Student: The target is a zinc finger Ogr/Delta-type domain-containing protein, with this sequence: MTSQNPDCPYCGKTSVLTSSREVYGGRNFGPIYLCKCVPGYAYVGCHKDTIKPLGRLADKELRYWKKEAHAAFDPLWKSKKMKRGHAYGWLAEQLGISKEECHIGMFDVATCERVKYLCIAKMNSLAQNHQ

The starting minibinder is: GLQEMTAKQLFKTFKSALPSASEEFKKKVKDKFNLTDEDLEELGQEVISMLDNFSPDLTLKEMIEFQEPLQDKFQVDKAQLEFLVFFMKLYMNQ

Backbone model:
């Protein structure tokens, strides 16, 4: 069995498996893979009872853009303009990926930026056309 | 109360409550979040996975208080937490 810590996508060095208390003021929310190569660090959590990373390590910028993407996307379905499944299906189509691949938490910065602006445009279109 | 429930307790309760919930209860949840039956099942499984990945002693109060760090570390969707809170409030107040 070969277990390899993921490489940091920002510097290329192997990340360190450690406690999340390193990034949350001493509060322990479980293990993370951490790289300190950038301000604010890059990190990602693990699946329960494993050391499998939940995704790629995310720096401060990626963490910010994931929040921005969610903030733009969620109103499409939470405001009742679209059903949740239809909103994800529409977004997947816009991004050229399958619905099963459409997970904002796994997207890079560029994709999260596209999500934000696609969703803003869609909201504007829905408001004008009552769709 | 609900605020002191841990991730372990929420996991056990939510996992059993979702499939056993009445159609009337499910309708209220679906209407609140504009969900189809398929959406409800998918969002429910996402919440189960979220709770399963948390430290078992993490309380709901702490989940709310530390939402931003948890979103950063676990890539938790804010909507998942909002759904859990609404579901559990409704479930416990039946």
């Amino acid at each position: 069995m070969t277990s390899q810590n993921p490489d940091c996508p920002y510097c290329g060095k192997t990340s360190v498996l450690t406690s999340s208390r390193e990034v949350y003021g001493g509060r322990n929310f479980g293990p993370i893979y951490l790289c300190k190569c950038v301000p604010g660090y890059a990190y990602v959590g693990c699946h329960k009872d494993t050391i499998k990373p939940l995704g790629r390590l995310a720096d401060k910028e990626l963490r910010y853009w994931k929040k921005e993407a969610h903030a733009a996307f969620d109103p499409l379905w939470k405001s009742k303009k679209m059903k949740r499944g239809h909103a994800y299906g529409w977004l997947a189509e816009q991004l050229g990926i399958s619905k099963e691949e459409c997970h904002i938490g796994m997207f890079d910065v560029a994709t999260c930026e596209r999500v934000k602006y696609l969703c803003i445009a869609k909201m504007n279109s829905l408001a004008q056309n009552h769709q | 109360g609900l605020q002191e429930m841990t991730a372990k307790q929420l996991f056990k309760t939510f996992k059993s409550a979702l499939p056993s919930a009445s159609e009337e209860f499910k309708k209220k949840v679906k209407d609140k979040f504009n969900l189809t039956d398929e959406d409800l099942e998918e969002l429910g499984q996402e919440v189960i996975s979220m709770l399963d990945n948390f430290s078992p002693d993490l309380t709901l109060k702490e989940m709310i208080e530390f939402q931003e760090p948890l979103q950063d570390k676990f890539q938790v969707d804010k909507a998942q937490l909002e759904f859990l809170v609404f579901f559990m409030k409704l479930y416990m107040n039946q």

Tutor: All the structures and binding effects we discuss are predicted by computation, not measured in a laboratory.

Student: Is the variant with aspartate 39 to proline and serine 55 to alanine predicted to be a better binder than the start?

Tutor: No, predicted far worse, so the start remains our reference. Binder Asp39 hydrogen-bonds to the backbone of target Arg84 and Gly85, while Ser55 only grazes the target. The variant has no reliable pose. Proline cannot make those bonds and may distort its helix, though the two changes aren't separated.

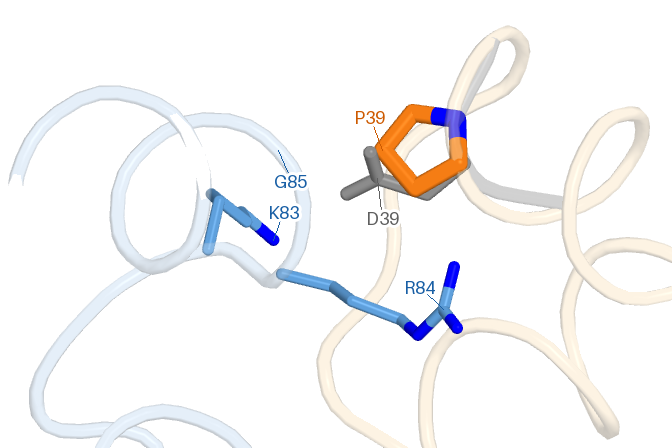
Aspartate 39 to proline, overlaid on the reference pose near target Arg84 and Gly85, with the old side chain gray, the new orange and target residues blue. These views use one predicted model apiece and draw its polar contacts as dashes; a bond that most other predictions lack is treated as absent in the text.

Student: Can you tell me whether aspartate 39 to glutamate improves affinity?

Tutor: No, predicted affinity drops, and the binder's placement becomes uncertain. The charge is preserved, so the extra carbon probably moves the carboxylate out of line with the target backbone.

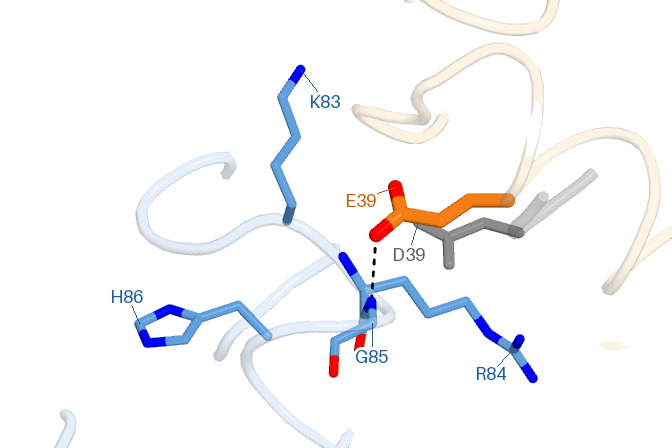
Aspartate 39 to glutamate, beside target Arg84, Gly85 and His86.

Student: What are glutamate 62 to tyrosine and proline 69 to methionine likely to do to binding?

Tutor: Likely diminish it greatly. Binder Glu62 forms a salt bridge with target Arg27, and binder Pro69 rests against target Tyr24. No dependable new contacts emerge, but losing either the charge or the compact ring could be costly.

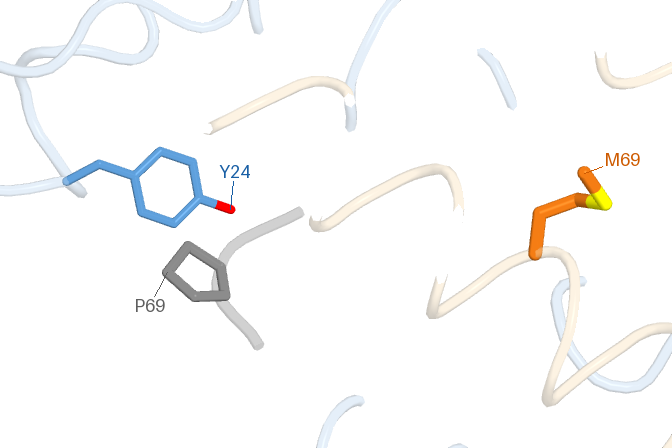
Proline 69 to methionine, overlaid on the reference pose beside target Tyr24.

Student: Do leucine 35 to tryptophan and phenylalanine 66 to glutamine strengthen or weaken the complex?

Tutor: They weaken the predicted complex severely, leaving its geometry unclear. Binder Leu35 lies against target Trp77 and Arg84, and binder Phe66 against target Arg27 and Phe29. Tryptophan may crowd the first site, while glutamine offers the second less nonpolar surface.

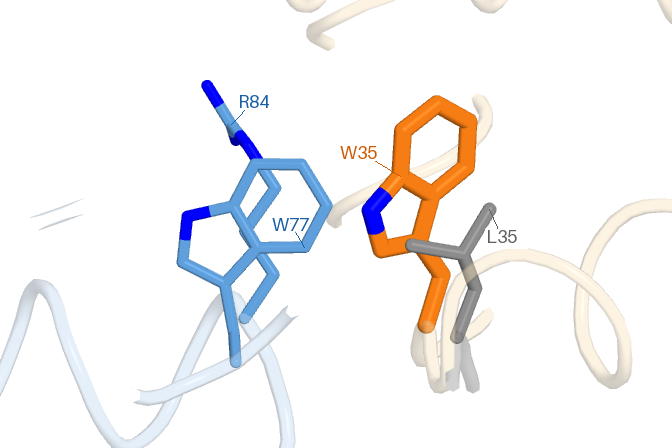
Leucine 35 to tryptophan, beside target Trp77 and Arg84.

Student: Is the variant with proline 69 to tryptophan, leucine 70 to methionine and glutamine 75 to tryptophan predicted to bind better?

Tutor: No, predicted far worse. The original residues touch target Tyr24, Phe29 and Gly105, respectively. Two bulky rings may be hard to accommodate, but without a trustworthy pose that is only an inference.

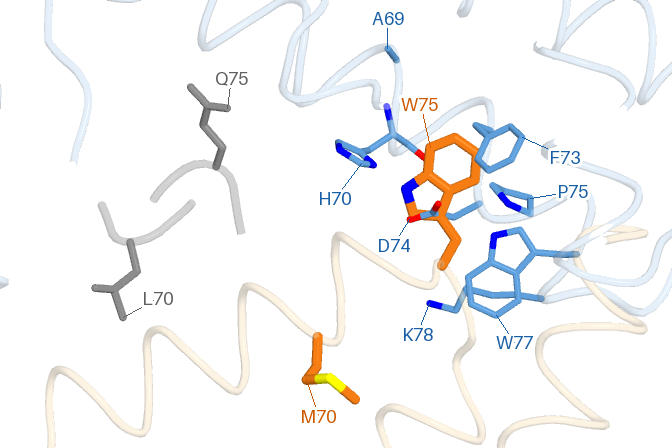
Glutamine 75 to tryptophan and leucine 70 to methionine, overlaid on the reference pose with target His70, Asp74 and Trp77.

Student: Do leucine 58 to aspartate and glutamate 82 to valine improve affinity?

Tutor: No, predicted affinity drops sharply, with no settled binding mode. Binder Leu58 touches target Phe29, and binder Glu82 pairs with target Lys78. Placing a charge by the ring and removing one by the lysine could both hurt.

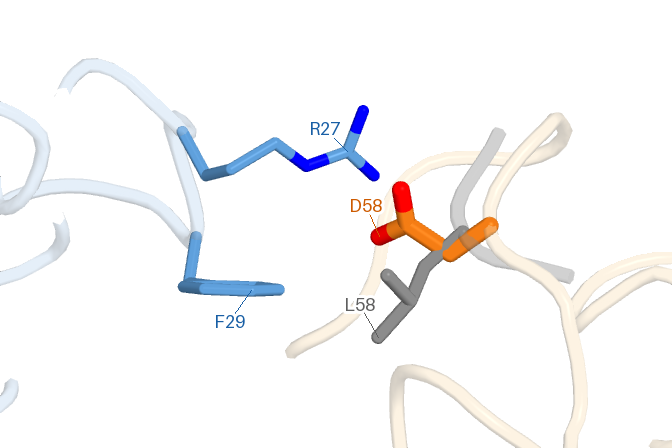
Leucine 58 to aspartate, overlaid on the reference pose near target Arg27 and Phe29.

Student: What are glutamate 62 to leucine and phenylalanine 74 to valine likely to do?

Tutor: Likely diminish binding greatly. The new contacts are uncertain, but leucine cannot keep the salt bridge to target Arg27. Valine may also be too short to reach target Phe29 and Leu54 as binder Phe74 does.

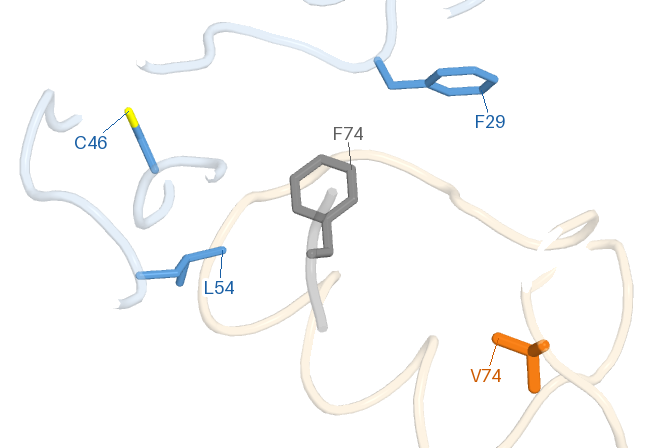
Phenylalanine 74 to valine, overlaid on the reference pose near target Phe29, Cys46 and Leu54.

Student: Does aspartate 39 to tryptophan strengthen or weaken the complex?

Tutor: It is predicted to weaken it, and no clear pose results. Target Arg84 and Gly85 begin a helix, where exposed backbone NH groups typically welcome a small, negative side chain. Tryptophan presumably cannot cap that helix as aspartate can.

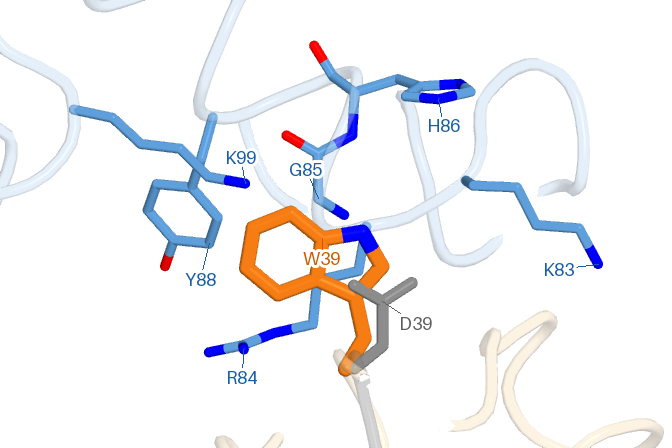
Aspartate 39 to tryptophan, overlaid on the reference pose near target Arg84, Gly85 and Tyr88.

Student: Is the variant with phenylalanine 33 to glutamate and phenylalanine 66 to glycine predicted to be the better binder?

Tutor: No, predicted far worse, and it cannot be placed reliably. It gives up the binder rings that cover target Trp77 at one site and target Arg27 and Phe29 at another. Glycine may also loosen the binder's fourth helix.

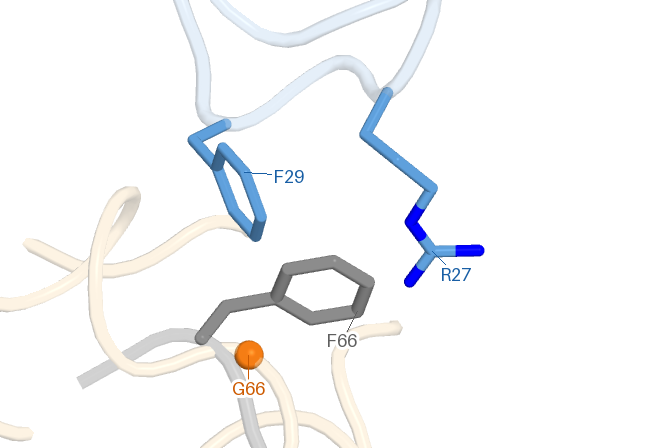
Phenylalanine 66 to glycine, overlaid on the reference pose near target Arg27 and Phe29.

Student: Would phenylalanine 33 to asparagine with leucine 58 to lysine improve affinity?

Tutor: No, computed affinity drops. The nonpolar partners of target Trp77 and Phe29 both become polar, which probably suits those rings less well, although the resulting arrangement is uncertain.

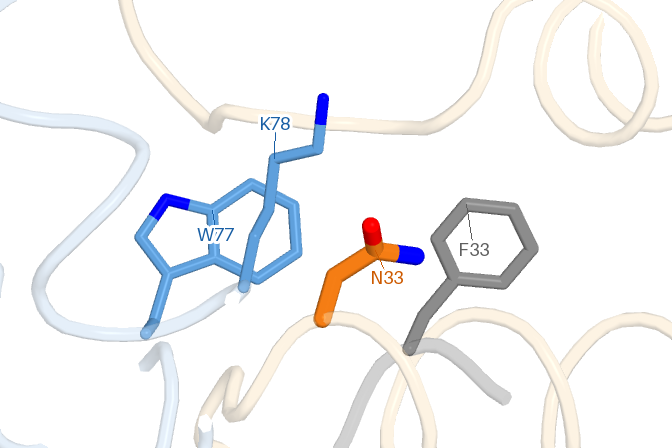
Phenylalanine 33 to asparagine, overlaid on the reference pose near target Trp77 and Lys78.

Student: What are asparagine 34 to tyrosine and leucine 35 to aspartate likely to do to binding?

Tutor: Likely diminish it greatly, with no convincing pose. In this binder loop, Asn34 hydrogen-bonds to target Lys83 and the backbone of target Met82. Tyrosine probably cannot reproduce those bonds, and aspartate puts a charge where leucine meets target Trp77.

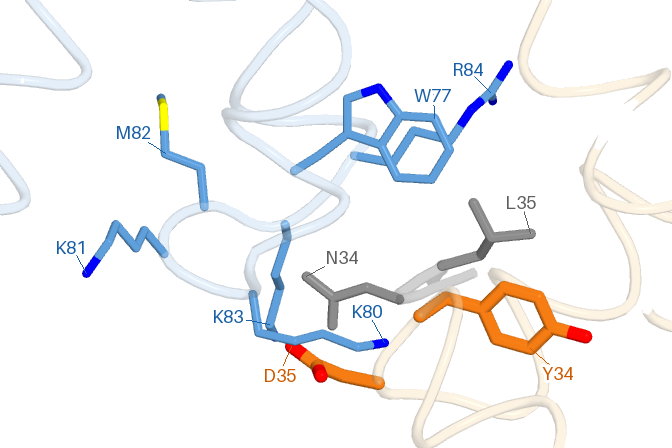
Asparagine 34 to tyrosine and leucine 35 to aspartate, near target Trp77, Met82 and Lys83.

Student: Does leucine 43 to valine strengthen or weaken the complex?

Tutor: It weakens the modelled complex. Leu43, in the binder's third helix, leans on target Arg84. Valine's contacts are unresolved, but its shorter reach or lower preference for helices could explain the loss.

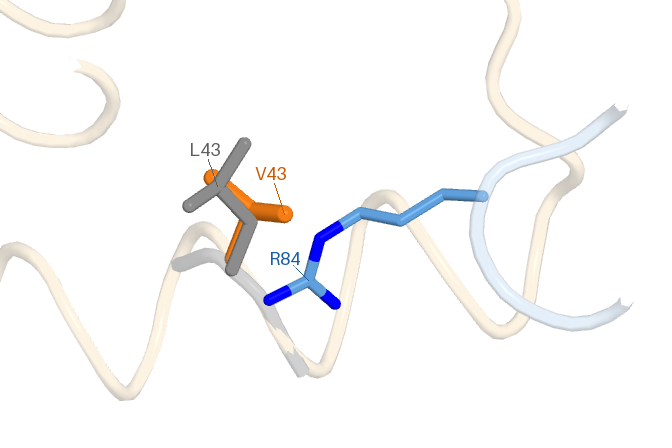
Leucine 43 to valine, beside target Arg84.

Student: Is the variant with serine 55 to proline and glutamate 68 to aspartate predicted to bind better?

Tutor: Yes, predicted far better, and it replaces the start as the reference. Binder Ser55 only brushes target Phe29, whereas proline sits against that ring and may stiffen the binder's loop. Binder Asp68 scarcely reaches target Lys67, losing glutamate's salt bridge. The contacts suggest a benefit from proline, but neither change is tested alone.

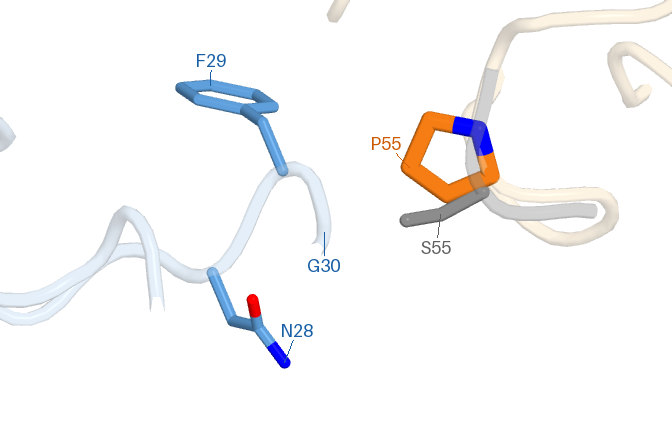
Serine 55 to proline, beside target Asn28, Phe29 and Gly30.

Student: Do asparagine 34 to isoleucine, aspartate 39 to asparagine and glutamine 75 to phenylalanine improve affinity over that reference?

Tutor: No, predicted affinity drops steeply, and the pose is unreliable. Isoleucine has no side-chain hydrogen bonds to offer target Met82 and Lys83, and asparagine removes the charge by target Arg84. Binder Gln75 touches target Leu54 in this reference, so replacing it may matter too.

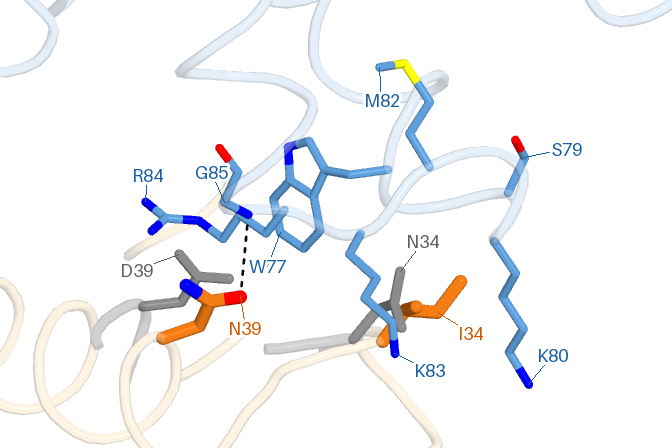
Asparagine 34 to isoleucine and aspartate 39 to asparagine, near target Met82, Lys83, Arg84 and Gly85.

Student: What are phenylalanine 66 to aspartate and aspartate 77 to threonine likely to do?

Tutor: Likely diminish binding, so the reference stays. Binder Asp66 gains a salt bridge to target Arg27 but gives up the contact with target Phe29. Binder Thr77 still touches target His70, without aspartate's hydrogen bond. A few contacts shift elsewhere too, and the new charge pair apparently cannot offset the losses.

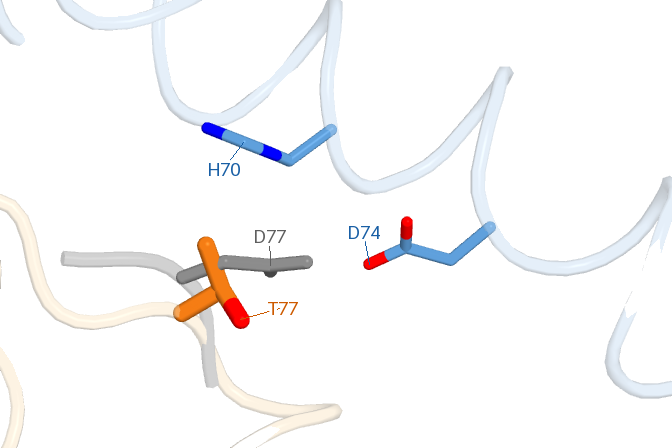
Aspartate 77 to threonine, beside target His70 and Asp74.

Student: Do lysine 73 to histidine, glutamine 75 to glycine and aspartate 77 to serine strengthen or weaken the complex?

Tutor: They strengthen the predicted complex, and all three enter the reference. Binder His73 touches less of the target than lysine does, but stays against target Tyr24, Phe29 and Gly45, with a side-chain hydrogen bond to that tyrosine. Binder Gly75 makes no lasting contact, and binder Leu58 leaves target Phe29. Binder Ser77 still touches target His70, without the hydrogen bond, and removes a negative charge near target Asp74. Less repulsion may help, though the threonine variant also removes that charge and fares worse, so no single change earns the credit.

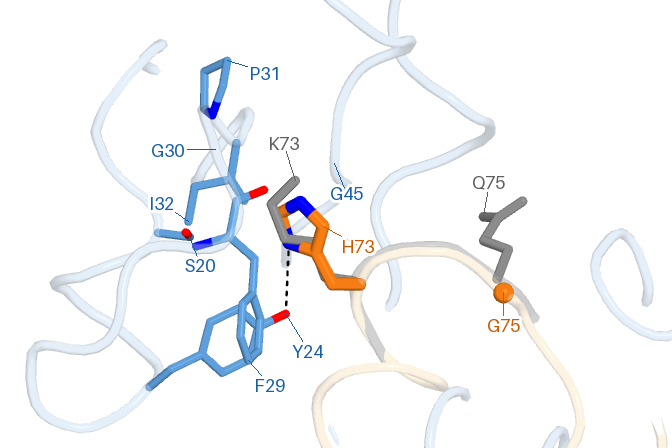
Lysine 73 to histidine and glutamine 75 to glycine, with target Tyr24, Phe29, Ile32 and Gly45.

Student: Is the histidine 73 to isoleucine variant predicted to be the better binder here?

Tutor: Yes, predicted better, and it becomes the reference. Isoleucine gives up histidine's hydrogen bonds but nestles against target Tyr24, Phe29 and Ile32, while its backbone bonds to that of target Gly45. Binder Asp72 gains a hydrogen bond to target Tyr24, and binder Phe74 shifts from target Phe29 to Leu54. This change is made alone, which suggests that the site rewards a nonpolar fit.

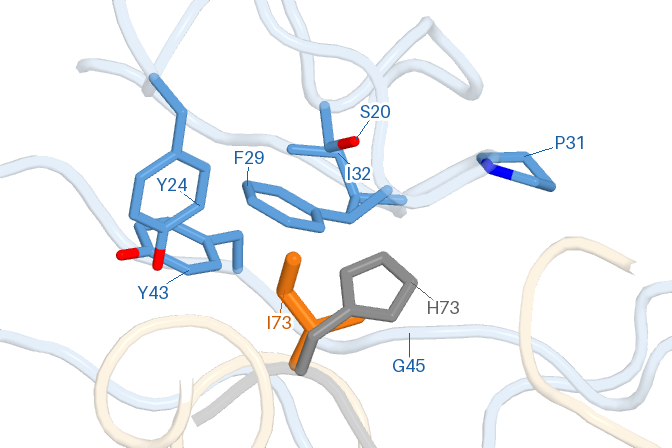
Histidine 73 to isoleucine, among target Tyr24, Phe29, Ile32 and Gly45.

Student: Which variant ranks highest overall?

Tutor: That one, which is predicted to bind far better than the start. It carries Pro55, Asp68, Ile73, Gly75 and Ser77: GLQEMTAKQLFKTFKSALPSASEEFKKKVKDKFNLTDEDLEELGQEVISMLDNFPPDLTLKEMIEFQDPLQDIFGVSKAQLEFLVFFMKLYMNQ

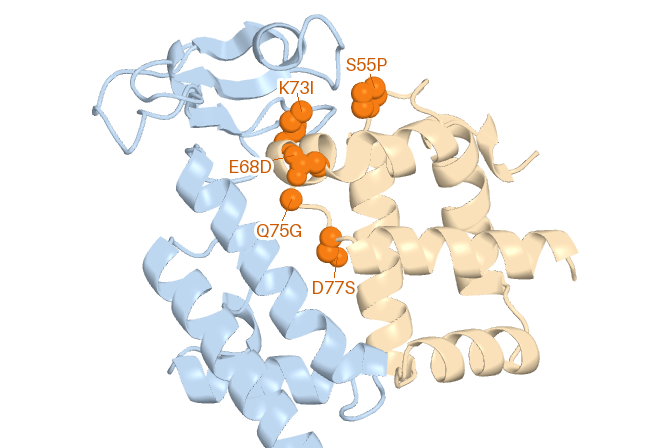
The whole final complex, with the target pale blue, the binder pale orange and side chains that differ from the start as orange spheres.

Student: What does this target want from a binder?

Tutor: The predictions favor nonpolar cover for two aromatic patches. Binder Pro55, Phe66, Pro69, Leu70 and Ile73 gather around target Tyr24 and Phe29, with binder Phe74 nearby on target Leu54. Binder Phe33 and Leu35 cover target Trp77.

Along target Met82 to Gly85, they favor short, precise hydrogen bonders, binder Asn34 and especially Asp39, supported by Leu43. Acidic binder residues 46, 62, 72 and 82 pair with target Arg84, Arg27, Arg63 and Lys78, respectively, and binder Asp68 does form a salt bridge with target Lys67 in the final model. Small, neutral side chains are accommodated at binder positions 75 and 77.

The predictions argue against enlarging binder Asp39 or shortening Leu43. Judging from combined changes, they also disfavor removing the acids at binder positions 62 and 82, or swapping the nonpolar partners of target Phe29 and Trp77 for polar ones, even to gain a salt bridge.